User: The target is an RES family NAD+ phosphorylase from Acetobacteraceae, possibly just one domain: MDQVTGWQICREGQVELSGAKAQDGQRWNSPGRALVYLSEHPALAVLEARVHLDMPYAEVTHNHVLVRVALPADVEVVAAMPEDPRAIGDGWIAGGRSAVLSVPSMVLQQGRNLLLNPAHPRAQEVRIVAITPFRFDARLWGGCP

The starting design is an 83-residue minibinder: QKNLAGYEVVSVELVESDEEQSKYLVSLENEDGEEAERYVTAYPYPSENGIEYSFENYEPNGPAATPLLIKIYKKVKEAAEAQ

Modelled complex:
Amino acid sequence: MDQVTGWQICREGQVELSGAKAQDGQRWNSPGRALVYLSEHPALAVLEARVHLDMPYAEVTHNHVLVRVALPADVEVVAAMPEDPRAIGDGWIAGGRSAVLSVPSMVLQQGRNLLLNPAHPRAQEVRIVAITPFRFDARLWGGCP
Amino acid sequence: QKNLAGYEVVSVELVESDEEQSKYLVSLENEDGEEAERYVTAYPYPSENGIEYSFENYEPNGPAATPLLIKIYKKVKEAAEAQ
Repeated sequence: MDQVTGWQICREGQVELSGAKAQDGQRWNSPGRALVYLSEHPALAVLEARVHLDMPYAEVTHNHVLVRVALPADVEVVAAMPEDPRAIGDGWIAGGRSAVLSVPSMVLQQGRNLLLNPAHPRAQEVRIVAITPFRFDARLWGGCP
Repeated sequence: QKNLAGYEVVSVELVESDEEQSKYLVSLENEDGEEAERYVTAYPYPSENGIEYSFENYEPNGPAATPLLIKIYKKVKEAAEAQ
């Protein structure tokens, strides 16, 4: 059975695969729709987490983990960034077309984010493979005195 | 596949250990007294804050099983840090 790997950086207390963290709405889902955002590579997951931190490094609470997730190879591909990513994501969720949607990352356009629809029947095949402590490198904040 | 969401961690026992990894046996039990066992492997992970661990080989799987998986993770982490 074929698998693909997804990665997420999150706080240790916020590890979940229900899609609850996204229910207020994000780029690919309207508020009220559960969706799990993962990246195709751990370095991309770090960048995705970094861009959402808008405080100085000294204010970052260092309690993150890197979560490695095995996903079913039931993937629909969005080849290029659409005009309305939220509408595309909403339609894909509502249609139950695939367990996973591969979408371009706005952070690094050569990279893919992997979106898991937790309501899809094949979401039950998803597995957390590893949980690893993660600390941001201070140089991601510029580090220059 | 049996739903383990109602199970609790009863014990965590170190069963194998070497310089590369430690293997833990996790014993689980539900309200009806039914038992289950799982293995979790801890790998040493270099950290500026001392020795930390990456944890692998989780069962159960899927979104419904994640709450139990996190209980298992926390208990194994506690056991590994006590070593």

Where do they meet?

Reply: A binder strand and loop run along the target's R127 to P133 strand, making backbone hydrogen bonds. Beside them, the binder's helix covers target V15, L17, I128 and I131 and reaches E12. All structures and outcomes here come from a prediction model, so real binding may differ.

User: Binder N57 makes a backbone hydrogen bond with target V129. What does N57I do?

Reply: Predicted binding is weaker, so N57 stays. Isoleucine keeps that bond, while binder E56 loses target A130 and binder T66 gains target V15. Branching may suit this loop poorly.

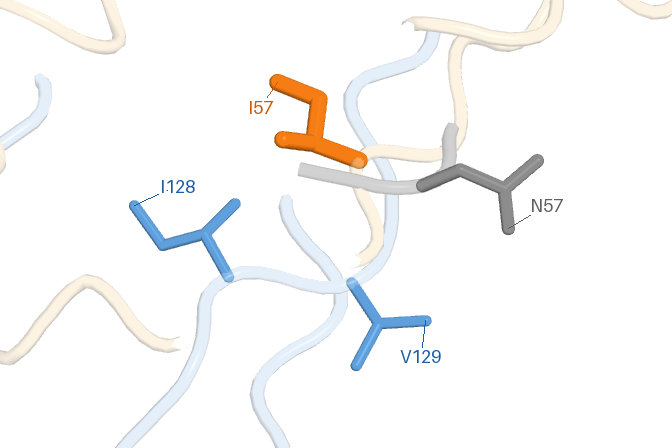
N57I near target I128 and V129, with the old side chain gray, the new one orange and target residues blue. These views use one predicted model apiece and draw its polar contacts as dashes; some don't hold up in repeat predictions, and the text doesn't count them.

User: How about Y45T/G62A? Binder Y45 rests on target T132 and P133, and G62 bonds to the backbone of target V126.

Reply: The design is far less likely to bind, by the model, and has no reliable placement. Losing the ring or crowding the glycine's position could each be responsible.

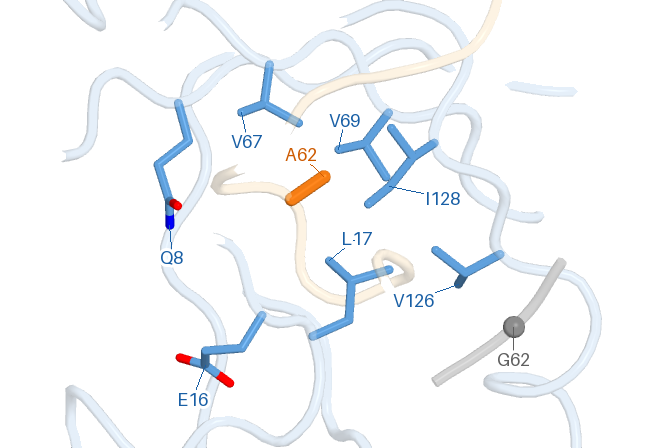
G62A overlaid on the earlier pose, near target L17, V126 and I128.

User: And P46D/G62S, which replaces that glycine and a binder proline with no lasting target contact?

Reply: It ranks far lower, again without a trustworthy pose. Both pairs add a side chain at 62, suggesting that only glycine fits there, though neither isolates it.

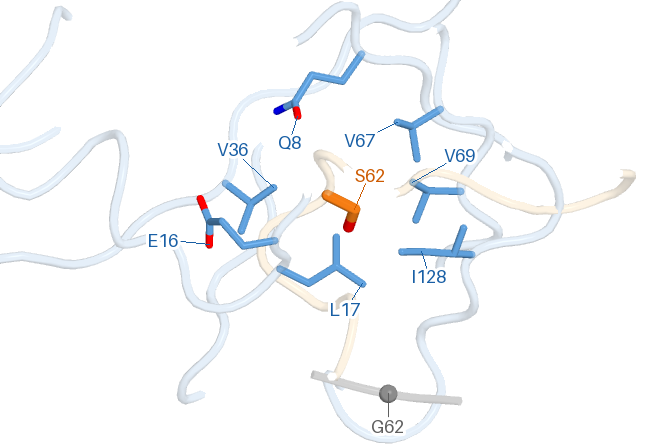
G62S overlaid on the earlier pose, near target E16, L17 and I128.

User: In the binder's helix, L69 leans on target I128. What happens with L69V?

Reply: The change is predicted to be very harmful, and the starting design remains the running best. The model cannot place this binder with confidence. Shortening the side chain may leave the hydrophobic interface underfilled.

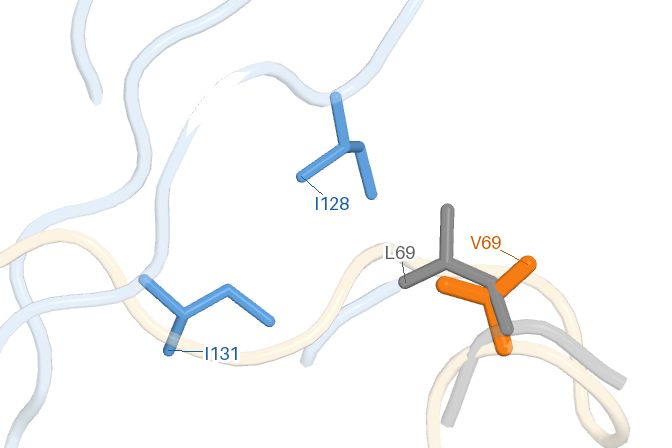
L69V overlaid on the earlier pose, beside target I128 and I131.

User: What about L69V/I70M? The neighboring I70 touches target V15.

Reply: This design ranks higher and becomes the running best. V69 contacts target I128, and M70 spans target V15 and I131. Binder T66 also gains target V15 and I128, and Y73 gains target V65. Since L69V alone does badly, I70M makes the difference here, perhaps because its long, flexible side chain fills space that valine leaves open.

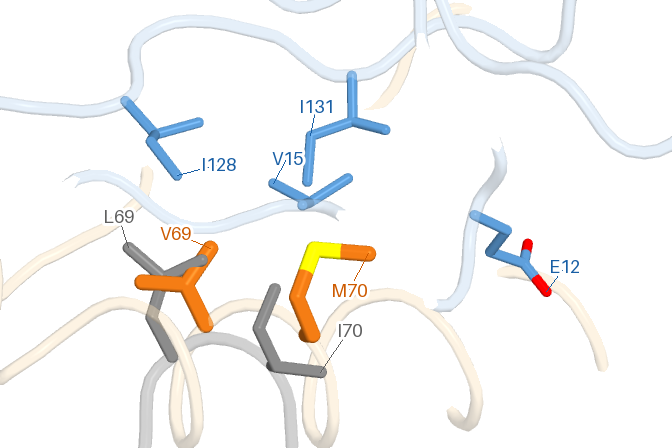
L69V/I70M with target E12, V15, I128 and I131.

User: Binder F55 bonds to the backbone of target I131 and touches P133, while binder P63 meets target L17, A123 and Q124. How does F55A/P63L fare?

Reply: It is expected to be a weaker binder and is dropped. L63 touches target L17, P118, A123 and V126, but A55 has no steady contact. Binder S54 loses its hydrogen bond to target T132, and E56 its salt bridge to target R68. Removing the ring plausibly loosens this stretch, although the changes are not separated.

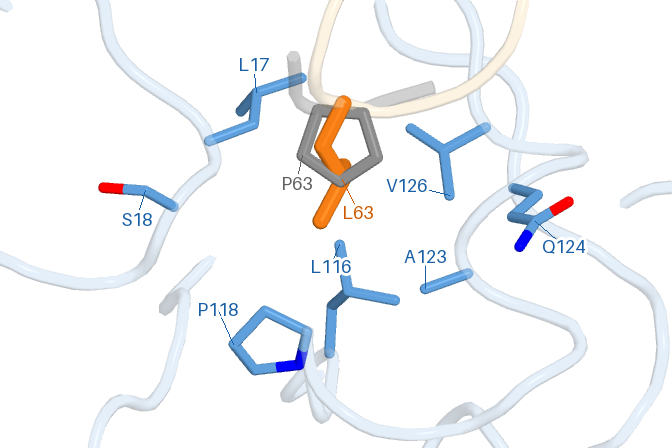
P63L among target L17, P118, A123 and V126.

User: Binder T66 sits against target V15 and I128. What does T66V bring?

Reply: Predicted binding is much stronger, making this the running best. V66 keeps both contacts and adds target L17. Valine has a methyl in place of threonine's hydroxyl, which probably suits these oily surroundings.

The binder's strand also shifts. Y53 now bonds to the backbone of target I131 and touches P133, E52 meets target A130, and Y45 and S54 leave target T132.

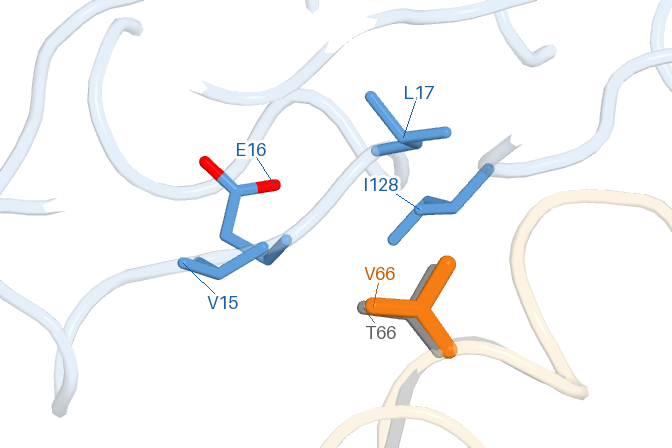
T66V beside target V15, L17 and I128.

User: And V15I/P60V? The binder's own V15 has no regular target contact, and P60 lies against target E125 and R127.

Reply: The rank is about the same, so neither is kept. I15 stays out of the interface, and V60 only grazes target V126, R127 and I128. The strand's contacts move back toward their earlier arrangement, so that arrangement alone seems not to decide the rank.

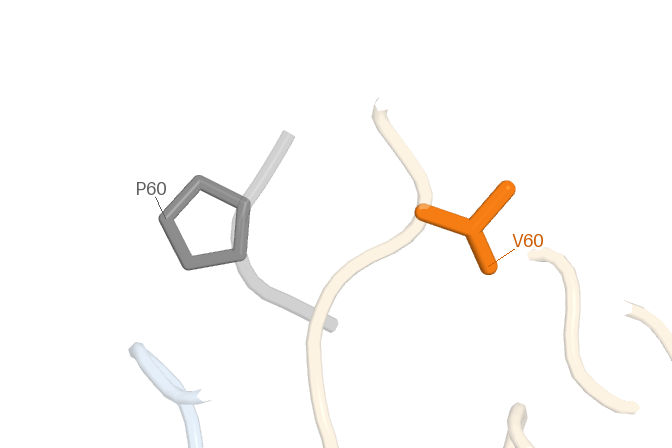
P60V, with the old binder overlaid on the new pose and no target residue close enough to draw.

User: In the running best, binder P63 touches target L17. What comes of P63I?

Reply: It is predicted to be harmless, but no improvement, and proline stays. I63 adds target S18, P118 and A123, while binder P60 loses target R127. More contact need not mean stronger predicted binding.

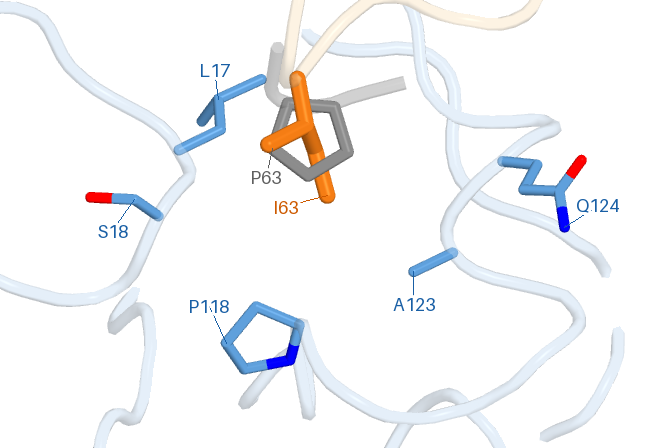
P63I near target L17, S18, P118 and A123.

User: Binder V66 nestles among target V15, L17 and I128. How does V66Y compare?

Reply: By the model, it is much less likely to bind, so valine remains. Y66 keeps target L17 and I128 but trades V15 for E16, and binder Y53 loses its hold on the target strand. With valine ahead of both threonine and tyrosine, this spot seems to favor something small and nonpolar.

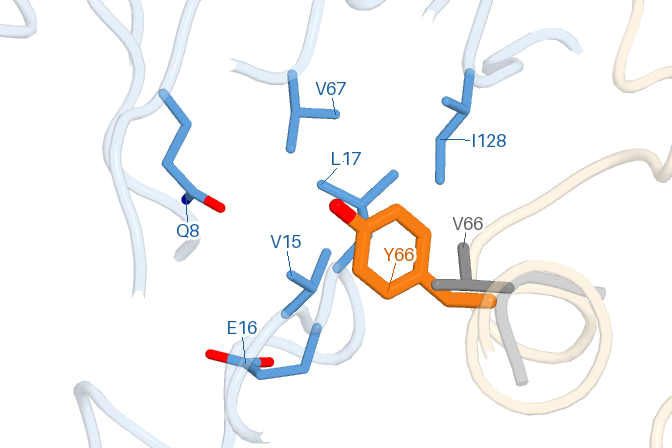
Y66 from V66Y with target V15, E16, L17 and I128.

User: What about I51D, where the binder's isoleucine just brushes target I131, T132 and P133?

Reply: Predicted binding hardly moves, and the change is left out. D51 skims the same residues, though binder F55 loses its packing against target V129 and P60 loses target R127. Position 51 is probably peripheral enough to accept a charge.

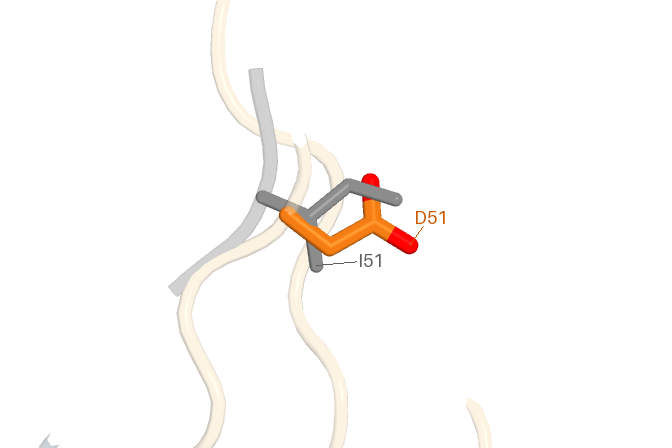
I51D, with no target residue near enough to show.

User: Binder F55 now lies across target I128 through I131 and bonds to the backbone of V129. What does F55N do?

Reply: The design ranks far lower and is set aside. N55 holds no steady contact, binder Y53 trades packing on target P133 for I131, and P60 leaves target E125 and R127. A small polar group presumably cannot replace the ring on this hydrophobic stretch, which also fits the F55A/P63L result.

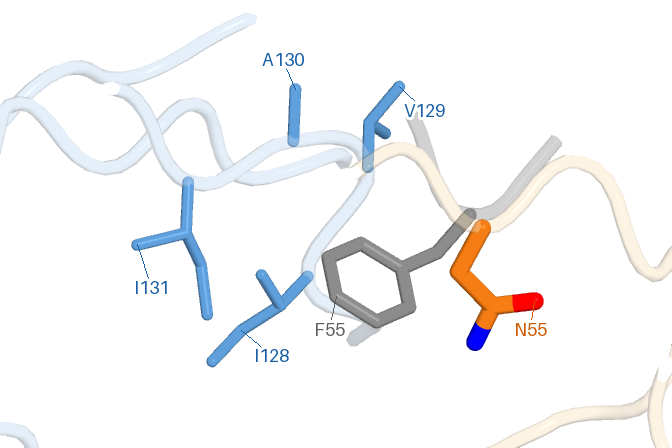
F55N beside target I128, V129, A130 and I131.

User: And S54T/Y58D? Binder S54 lightly touches target V129 and A130, and Y58 grazes target R127.

Reply: The pair is predicted to be neutral and is not adopted. T54 makes only glancing contact with target R68, V129 and A130, and D58 has no stable partner. Binder N57 and N61 pick up target R127 as P60 lets go, so the loop may simply be exchanging contacts.

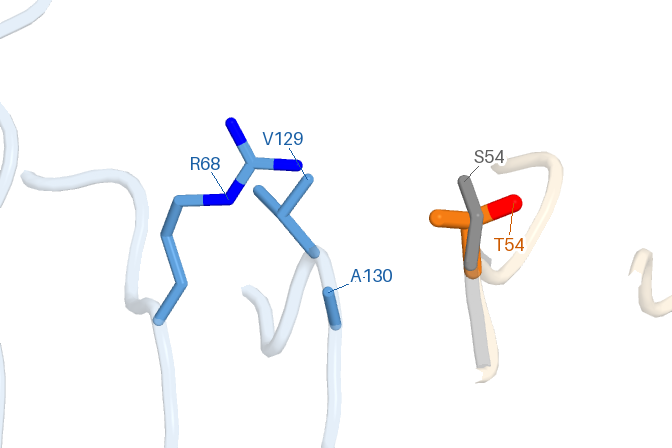
S54T near target R68, V129 and A130.

User: What if Y58D comes alone, removing that faint contact with target R127?

Reply: It ranks level with the running best, which stands. D58 forms no lasting salt bridge with the arginine. Binder N57 hydrogen-bonds to it instead and N61 meets target E125, while P60 loses both. The tyrosine appears dispensable.

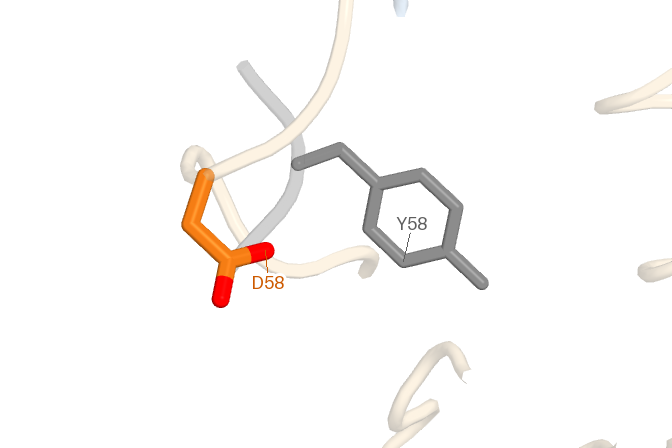
Y58D, with no target residue within drawing range.

User: Neither binder Y43 nor N57 has a steady target contact in the running best. How does Y43T/N57I do?

Reply: It is expected to bind more weakly and is discarded. T43 makes no lasting contact, I57 bonds to the backbone of target V129, and the strand slips back, with F55 replacing Y53 opposite target I131. The contacts do not clearly explain the drop. N57I is also unfavorable alone in the starting design, but Y43T may contribute.

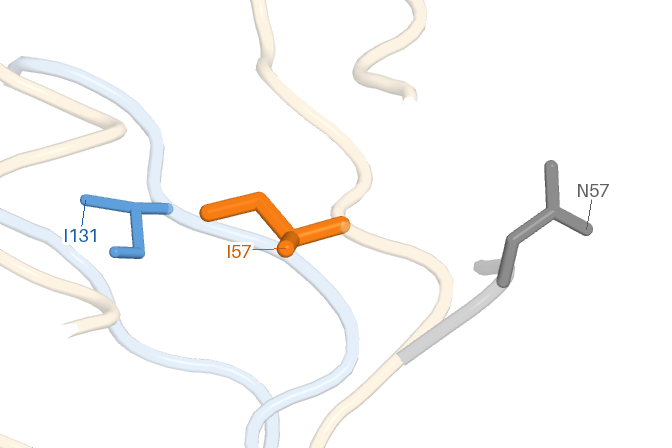
N57I near target I131, with the old binder overlaid on the new pose.

User: What about N49D/P63I? Binder N49 skims target P133, and P63 rests on target L17.

Reply: Predicted binding is essentially unchanged, so neither is carried forward. D49 still only brushes target P133, and I63 reaches target L17, S18 and P118. Both positions seem tolerant of these swaps.

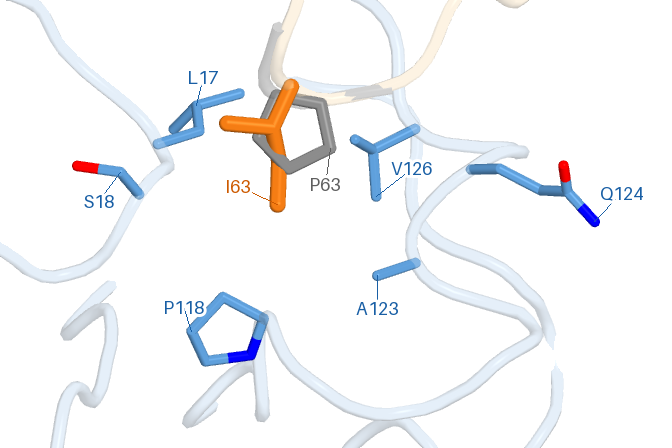
P63I alongside target L17, S18 and P118.

User: Which design is best overall?

Reply: The one carrying T66V/L69V/I70M, which ranks far above the start and has a confidently predicted interface: QKNLAGYEVVSVELVESDEEQSKYLVSLENEDGEEAERYVTAYPYPSENGIEYSFENYEPNGPAAVPLVMKIYKKVKEAAEAQ

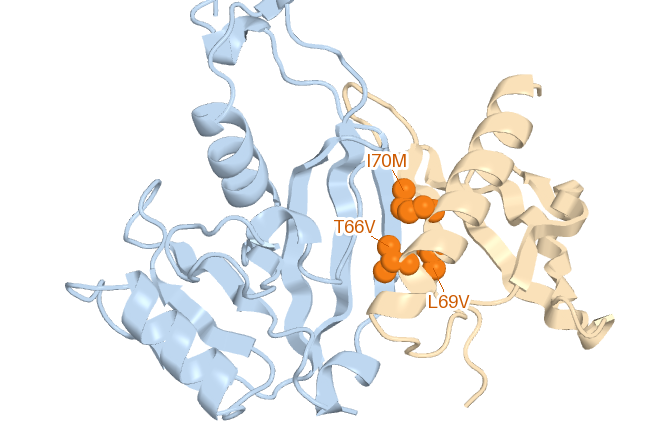
The final complex, with the target pale blue, the binder pale orange and the changed side chains as orange spheres.

User: What does this target want from a binder?

Reply: The predictions favor close hydrophobic packing on target V15, L17, I128 and I131. On the binder, that means a small nonpolar side chain at 66, a long flexible one at 70 when 69 is valine, and a large ring such as phenylalanine at 55.

In the best model, binder Y53 and F55 make backbone bonds to target I131 and V129, as N61 and G62 do to target V126. Binder Y73 and K77 engage target E12, and E52 forms a salt bridge with target R68, though no design changes those side chains.

Binder positions 49, 51, 54, 58, 60 and 63 accept some variation without predicted gain. The predictions argue against a bulky or polar residue at 66, a small one at 55, shortening 69 by itself and isoleucine at 57. They also favor keeping glycine at 62, though that evidence comes only from paired changes.